Researcher: The target is a blue light sensor protein from Comamonadaceae: MSTPLSFFLYSSRLAPDCDPTEVGNIVKVAREFNASHGITGILVFDGERFTQYIEGPASEVDALVAKLPKDSRHTDFLQLNAGDDLEERRYATWSMGYSDVSLDELDIDLMATIDSDAALNLFTKAVAEIDRL

The starting minibinder is: SIVEEVENFIKEVEQAIKESYELLEEKGGILGPEIKELIENFKTLKKEFEEVLEEFKKATTEREIRIAEAKLSVHQFLLAYLQGEKNSL

Predicted complex (target, then binder):
């Protein structure tokens, strides 16, 4: 029997009053917090919007999900998928990625309009091709 | 300019690599594996600064500039982090 894991996939937009250099501050804090709380996944920035997948212990994921919409550094928070029956992690660590216009592989508008499991599959496929830190 | 700023970060990483090899020579008996890992992390970071340098040079849109700025800010945090680890050895 494995311990059940939760996961959460969302998109948001960097707040209009935040400069892209705020991403460094976000990563600084998130990298340490996620490592110490057993949260793995990937945060992707496309120059305007974030898409993030997180996974881990249900209590830790639920706590983070409760806080994420309240962070003033982003707006337009939108859940794309979630679950509490993940049998094994998809990612070994928490990391940061970037999606530029030339790749166009992370279509947030499409993910917001299709079935949530299809959105997760699109995200997973797209991030497999993105260089990660 | 931003290009000159990134070039200066690359020089800083190069200096840190040099200092880490000196540290490996001095303390590599007991701390060799940790120092070798540090050197590899600095080498990876140097490559990432070089990549973002080219992104700034080639950028033609505001979106491309915003992505490069975000990347640079993350690389600067990692540089500060790795320098702290080097100094603790």
């Amino acid at each position: 029997m494995s311990t059940p894991l939760s996961f959460f996939l969302y998109s948001s937009r960097l707040a209009p009053d935040c400069d892209p250099t705020e991403v460094g501050n976000i990563v600084k804090v998130a990298r340490e917090f996620n490592a110490s709380h057993g949260i793995t996944g990937i945060l992707v920035f496309d120059g305007e919007r974030f898409t993030q997948y997180i996974e881990g212990p249900a209590s830790e994921v639920d706590a983070l999900v409760a806080k994420l919409p309240k962070d003033s550094r982003h707006t337009d928070f939108l859940q794309l998928n979630a679950g509490d029956d993940l049998e094994e992690r998809r990612y070994a660590t928490w990391s940061m990625g970037y999606s530029d216009v030339s790749l166009d592989e992370l279509d947030i508008d499409l993910m917001a309009t299709i079935d949530s499991d299809a959105a997760l599959n699109l995200f997973t496929k797209a991030v497999a091709e993105i260089d990660r830190l | 300019s931003i290009v000159e700023e990134v070039e200066n970060f690359i020089k800083e990483v190069e200096q840190a690599i040099k200092e880490s090899y000196e540290l490996l020579e001095e303390k590599g008996g007991i701390l060799g594996p940790e120092i070798k890992e540090l050197i590899e992390n600095f080498k990876t970071l140097k490559k990432e600064f070089e990549e973002v340098l080219e992104e700034f040079k080639k950028a033609t849109t505001e979106r491309e500039i915003r992505i490069a700025e975000a990347k640079l800010s993350v690389h600067q945090f990692l540089l500060a982090y790795l320098q702290g680890e080097k100094n603790s050895l």

Modeller: All structures, and the binding outcomes drawn from them, are computed rather than measured.

Researcher: Should I expect p.Arg63Met, in binder helix 2, to leave binding intact or change it?

Modeller: It is predicted to stay intact. Arginine hydrogen-bonds to the backbone of target Asp46 and Ser99, whereas methionine rests against Gly47, Glu48 and Val101, which may compensate. The start remains the reference, our best design so far, on which each mutation is made.

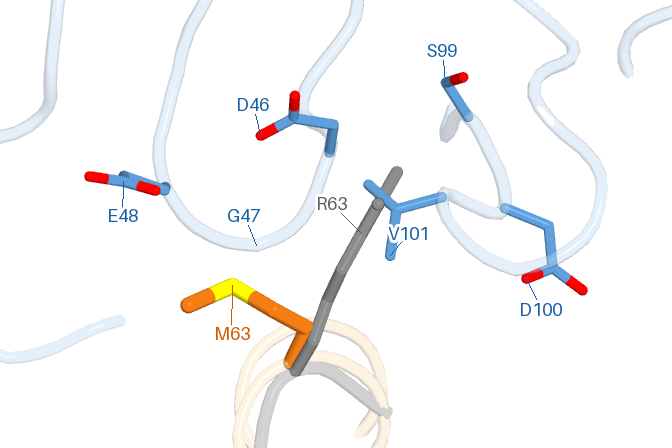
Mutation p.Arg63Met near target Asp46, Glu48 and Ser99, with the old side chain gray, the new orange and target residues blue. Throughout, dashed lines are the polar contacts of just the one model drawn; some don't hold up in repeat predictions, and the text doesn't count them.

Researcher: Predict the consequence of p.Arg63Lys for target engagement.

Modeller: Probably no change, so the reference stays. Lysine keeps the charge and touches target Glu48 and Val101, but also loses those backbone hydrogen bonds, suggesting they are dispensable.

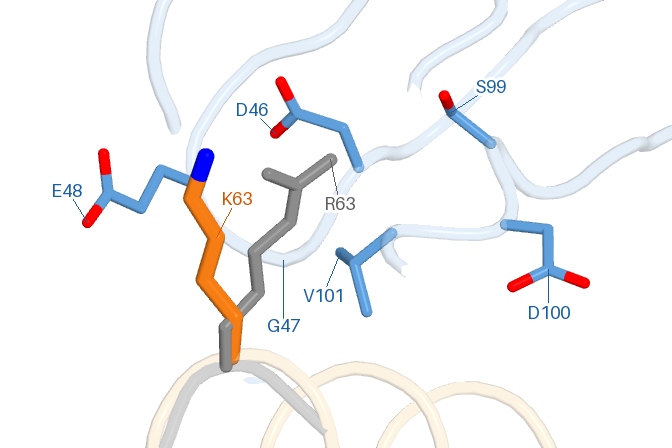
Mutation p.Arg63Lys near target Glu48 and Val101.

Researcher: Is p.Phe77Leu, in helix 2, expected to keep, gain or lose binding?

Modeller: It is expected to keep it. Phenylalanine touches only target Lys28 here, and the smaller leucine retains that while reaching Gly24 and Asn25. The ring seems to offer no advantage in this pose. The reference is unchanged.

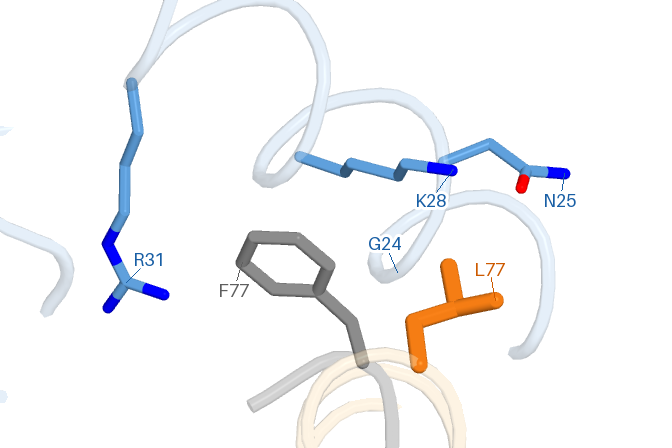
Mutation p.Phe77Leu near target Gly24, Asn25 and Lys28.

Researcher: Does p.Val74Trp, in helix 2, leave binding better or worse than the reference?

Modeller: Far worse in the prediction, so valine stays. It sits against the target's hydrophobic Val23, Val27 and Leu133. With tryptophan the binder cannot be placed reliably, perhaps because the large ring does not fit.

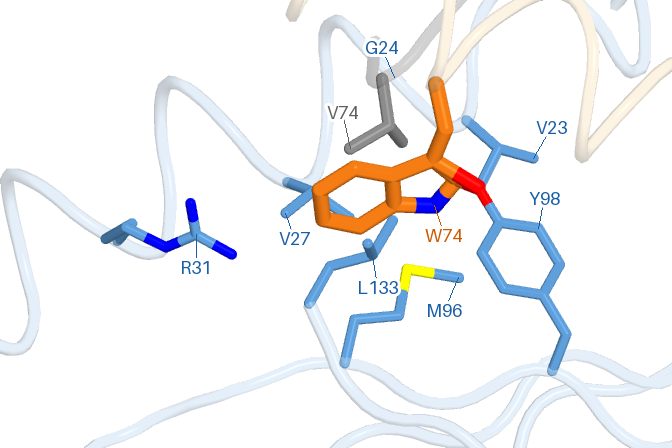
Mutation p.Val74Trp near target Val23, Val27 and Leu133.

Researcher: Is the effect of p.Glu51Arg, in helix 1, on affinity positive, negative or null?

Modeller: Positive, as computed, and this becomes the reference. Glutamate has no lasting contact, while arginine reaches target Asp100, plausibly helped by their opposite charges. The binder shifts, bringing its Asn41 to target Leu133 and its Thr44 to target Tyr98 and Asp131. Binder Arg63 and Arg66 give up their hydrogen bonds to the backbone of target Asp46, Ser99 and Gly47.

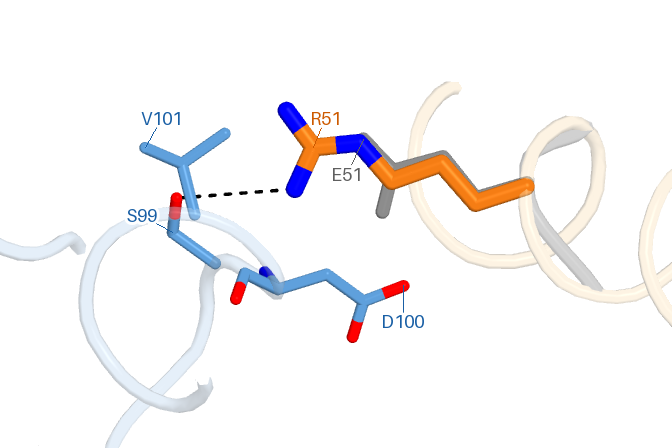
Mutation p.Glu51Arg near target Asp100, with the old binder laid onto the new pose.

Researcher: On this reference, should I expect p.Phe77Leu to change binding?

Modeller: Yes, it is predicted to be far worse, and phenylalanine stays. The ring now lies against target Gly24, Val27, Lys28 and Arg31. Leucine picks up Asn25 but misses Val27 and Arg31, and the pose shifts, undoing the new contacts of binder Asn41 and Thr44. A mutation tolerated in one pose can apparently be costly in another.

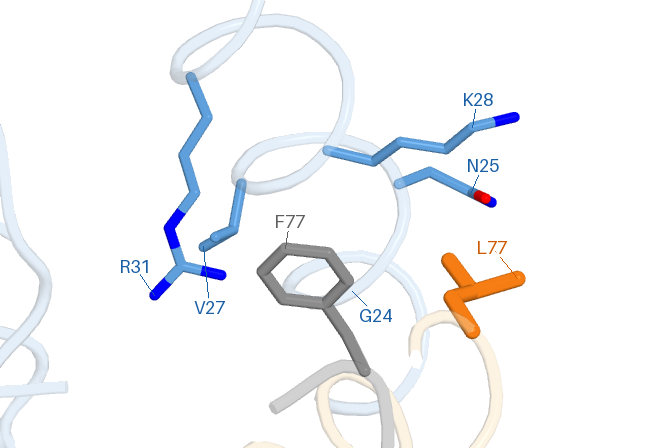
Mutation p.Phe77Leu near target Gly24, Val27, Lys28 and Arg31.

Researcher: What does p.Ser73Asn, in helix 2, mean for engagement?

Modeller: Weaker predicted engagement, so it is dropped. Serine hydrogen-bonds to the backbone of target Thr21 and Gly24. Asparagine keeps those bonds and adds one to Val23, so the contacts alone do not explain the loss.

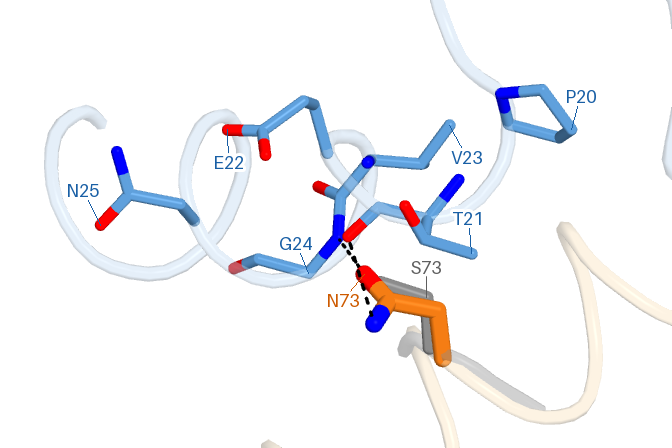
Mutation p.Ser73Asn near target Thr21, Val23 and Gly24.

Researcher: Would p.Arg63Asn keep, gain or lose binding?

Modeller: It is expected to keep it, leaving the reference as it is. In the current pose, binder Arg63 forms a salt bridge with target Glu48. Asparagine hydrogen-bonds to the same residue, which seems an adequate substitute.

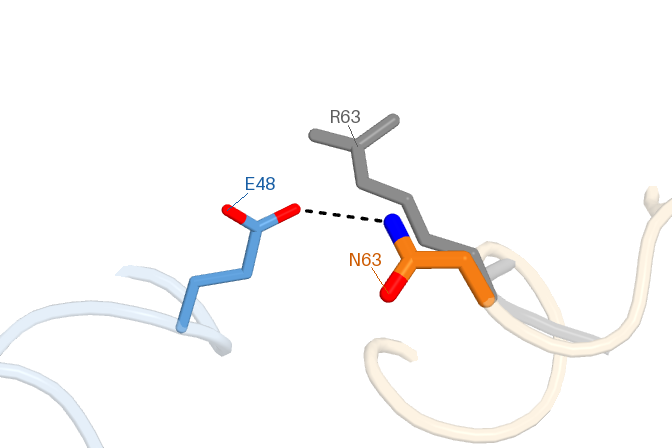
Mutation p.Arg63Asn near target Glu48.

Researcher: Tell me whether p.Glu5Lys, in helix 1, makes binding better or worse.

Modeller: Neither, as modelled binding is about equal, and it is not kept. Neither side chain holds a target contact. A salt bridge appears between binder Arg51 and target Asp100, without evident benefit.

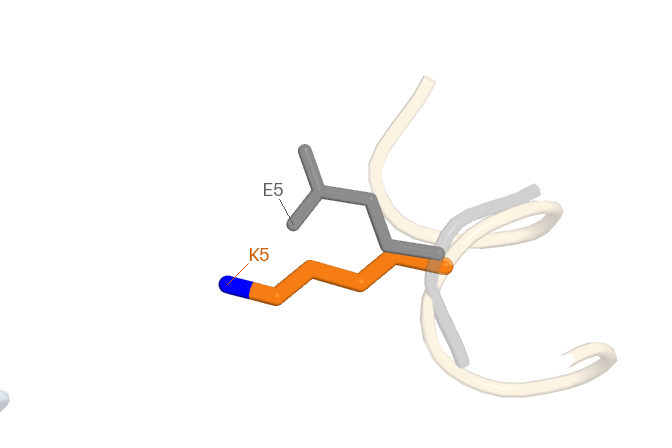
Mutation p.Glu5Lys, with no target residue close enough to draw.

Researcher: Is p.Arg51Asp positive, negative or null for affinity?

Modeller: Negative in the prediction, so arginine stays. Aspartate loses the contact with target Asp100, the pose shifts, and binder Asn41 and Thr44 lose their contacts too. Both acidic residues fare worse than arginine here, suggesting that this acidic part of the target prefers a positive partner.

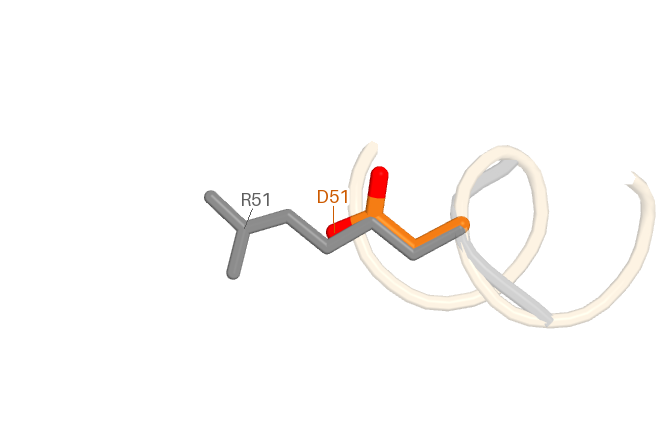
Mutation p.Arg51Asp, with the old binder laid onto the new pose and no target residue close enough to draw.

Researcher: Should p.Ser73Thr leave binding intact or change it?

Modeller: The prediction is a large change for the worse, so serine stays. No dependable pose emerges to compare with serine's bonds to target Thr21 and Gly24. Threonine keeps a hydroxyl but adds a methyl group. Together with the asparagine round, this suggests little room beside the target backbone.

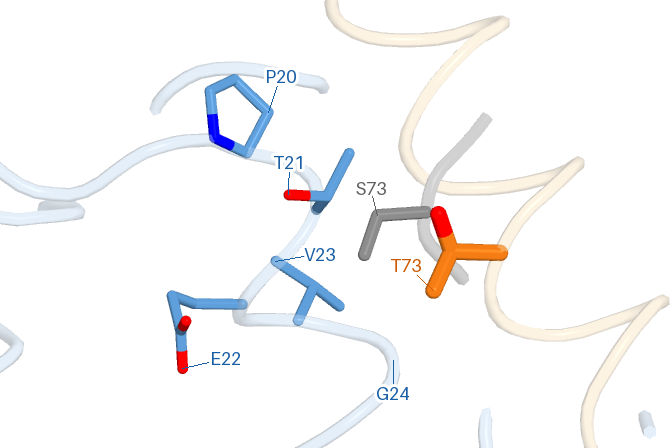
Mutation p.Ser73Thr near target Thr21 and Gly24.

Researcher: Predict how p.Val74Ile affects engagement.

Modeller: Probably no change, and the reference keeps valine. Isoleucine retains the contacts with target Val23, Phe45 and Met96 and adds Val27. This hydrophobic patch seems to accept a little extra bulk, though tryptophan appears excessive on the starting design.

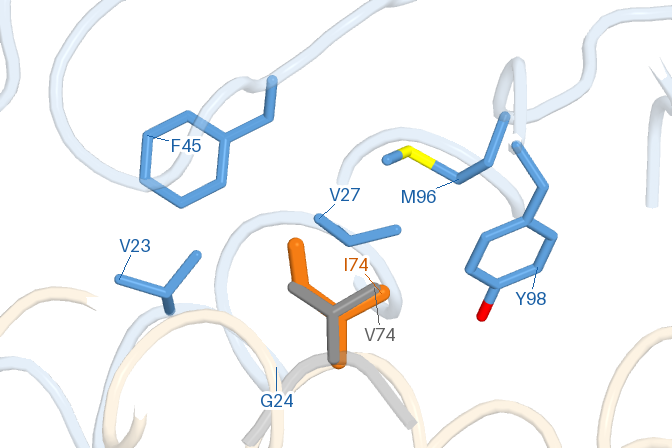
Mutation p.Val74Ile near target Val23, Val27, Phe45 and Met96.

Researcher: Is p.Glu69Met, in helix 2, likely to keep, gain or lose binding?

Modeller: It is predicted to keep it, and is not carried forward. Both side chains lean on target Pro20, so the charge seems unimportant. Binder Val74 also reaches target Val27, to no clear advantage.

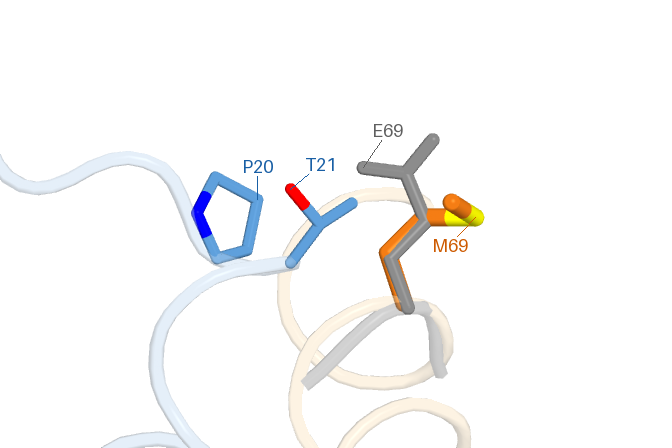
Mutation p.Glu69Met near target Pro20 and Thr21.

Researcher: Is binding better or worse with p.Ala70Ser, in helix 2?

Modeller: Far worse, as computed, so alanine stays. Its methyl group nestles against target Pro20 and Phe45. Serine leaves Pro20, touches Val23 and Phe45, and hydrogen-bonds to Tyr98, in a shifted pose lacking the contacts of binder Asn41 and Thr44. A hydroxyl may suit this nonpolar spot poorly, even when it finds a partner.

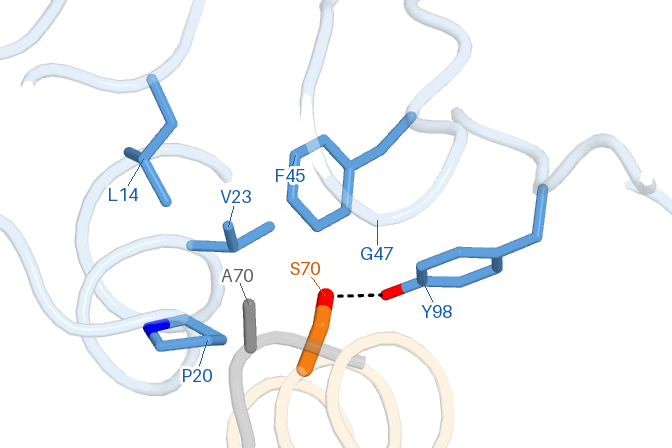
Mutation p.Ala70Ser near target Pro20, Phe45 and Tyr98.

Researcher: Is the effect of p.Glu48Phe, in binder helix 1, positive, negative or null?

Modeller: Positive for predicted affinity, making this the new reference. Glutamate touches only target Tyr98, while phenylalanine spans Tyr98, Asp131 and Leu133. The ring plausibly covers nonpolar surface better while removing a negative charge near Asp131. Among other adjustments, binder Arg51 leaves target Asp100 for a salt bridge with Asp131, and binder Lys71 meets target Phe45.

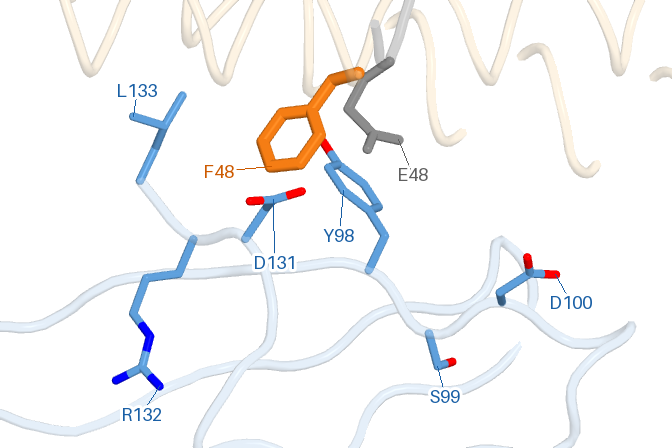
Mutation p.Glu48Phe near target Tyr98, Asp131 and Leu133.

Researcher: Should I expect p.Tyr81Leu, in helix 2, to leave binding intact or change it?

Modeller: Expect it to stay intact, with no change of reference. Both residues lie against target Arg31, so tyrosine's ring and hydroxyl seem unnecessary for that contact.

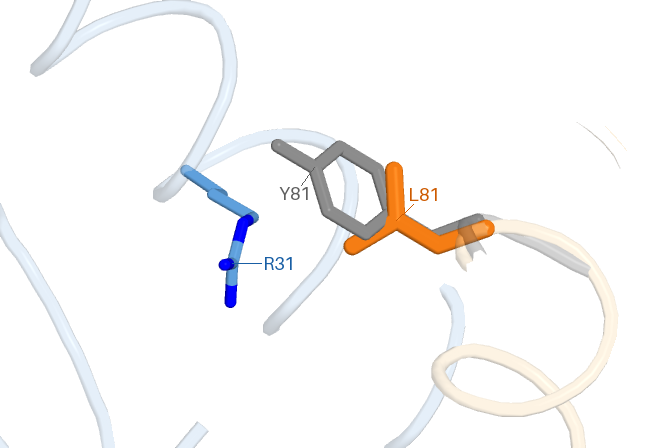
Mutation p.Tyr81Leu near target Arg31.

Researcher: Which design is best overall?

Modeller: The one carrying p.Glu51Arg and p.Glu48Phe, which has a confidently modelled interface and is predicted to bind far better than the start: SIVEEVENFIKEVEQAIKESYELLEEKGGILGPEIKELIENFKTLKKFFERVLEEFKKATTEREIRIAEAKLSVHQFLLAYLQGEKNSL

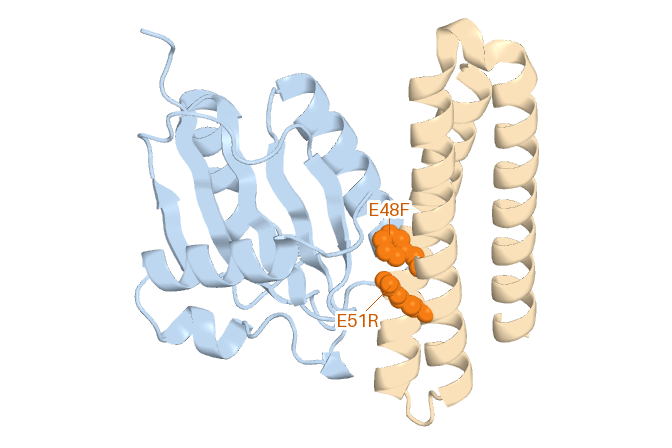
The whole final complex, with the target pale blue, the binder pale orange, and binder Phe48 and Arg51 as orange spheres.

Researcher: What does this target want from a binder?

Modeller: The predictions favor a close fit along binder helix 2. That means a small nonpolar Ala70 against target Pro20 and Phe45, a compact Ser73 bonding to the backbone of target Thr21 and Gly24, and valine or isoleucine at 74 by target Val23 and Met96. In the final pose they also favor an aromatic Phe77 reaching target Val27 and Arg31.

On helix 1, they favor a hydrophobic ring at 48 against target Tyr98 and Leu133, and arginine at 51 near target Asp131. Binder positions 63, 69 and 81 tolerate the alternatives tried. The predictions argue against acidic residues at 48 and 51, a hydroxyl at 70, larger residues at 73, tryptophan at 74 and, in this pose, leucine at 77.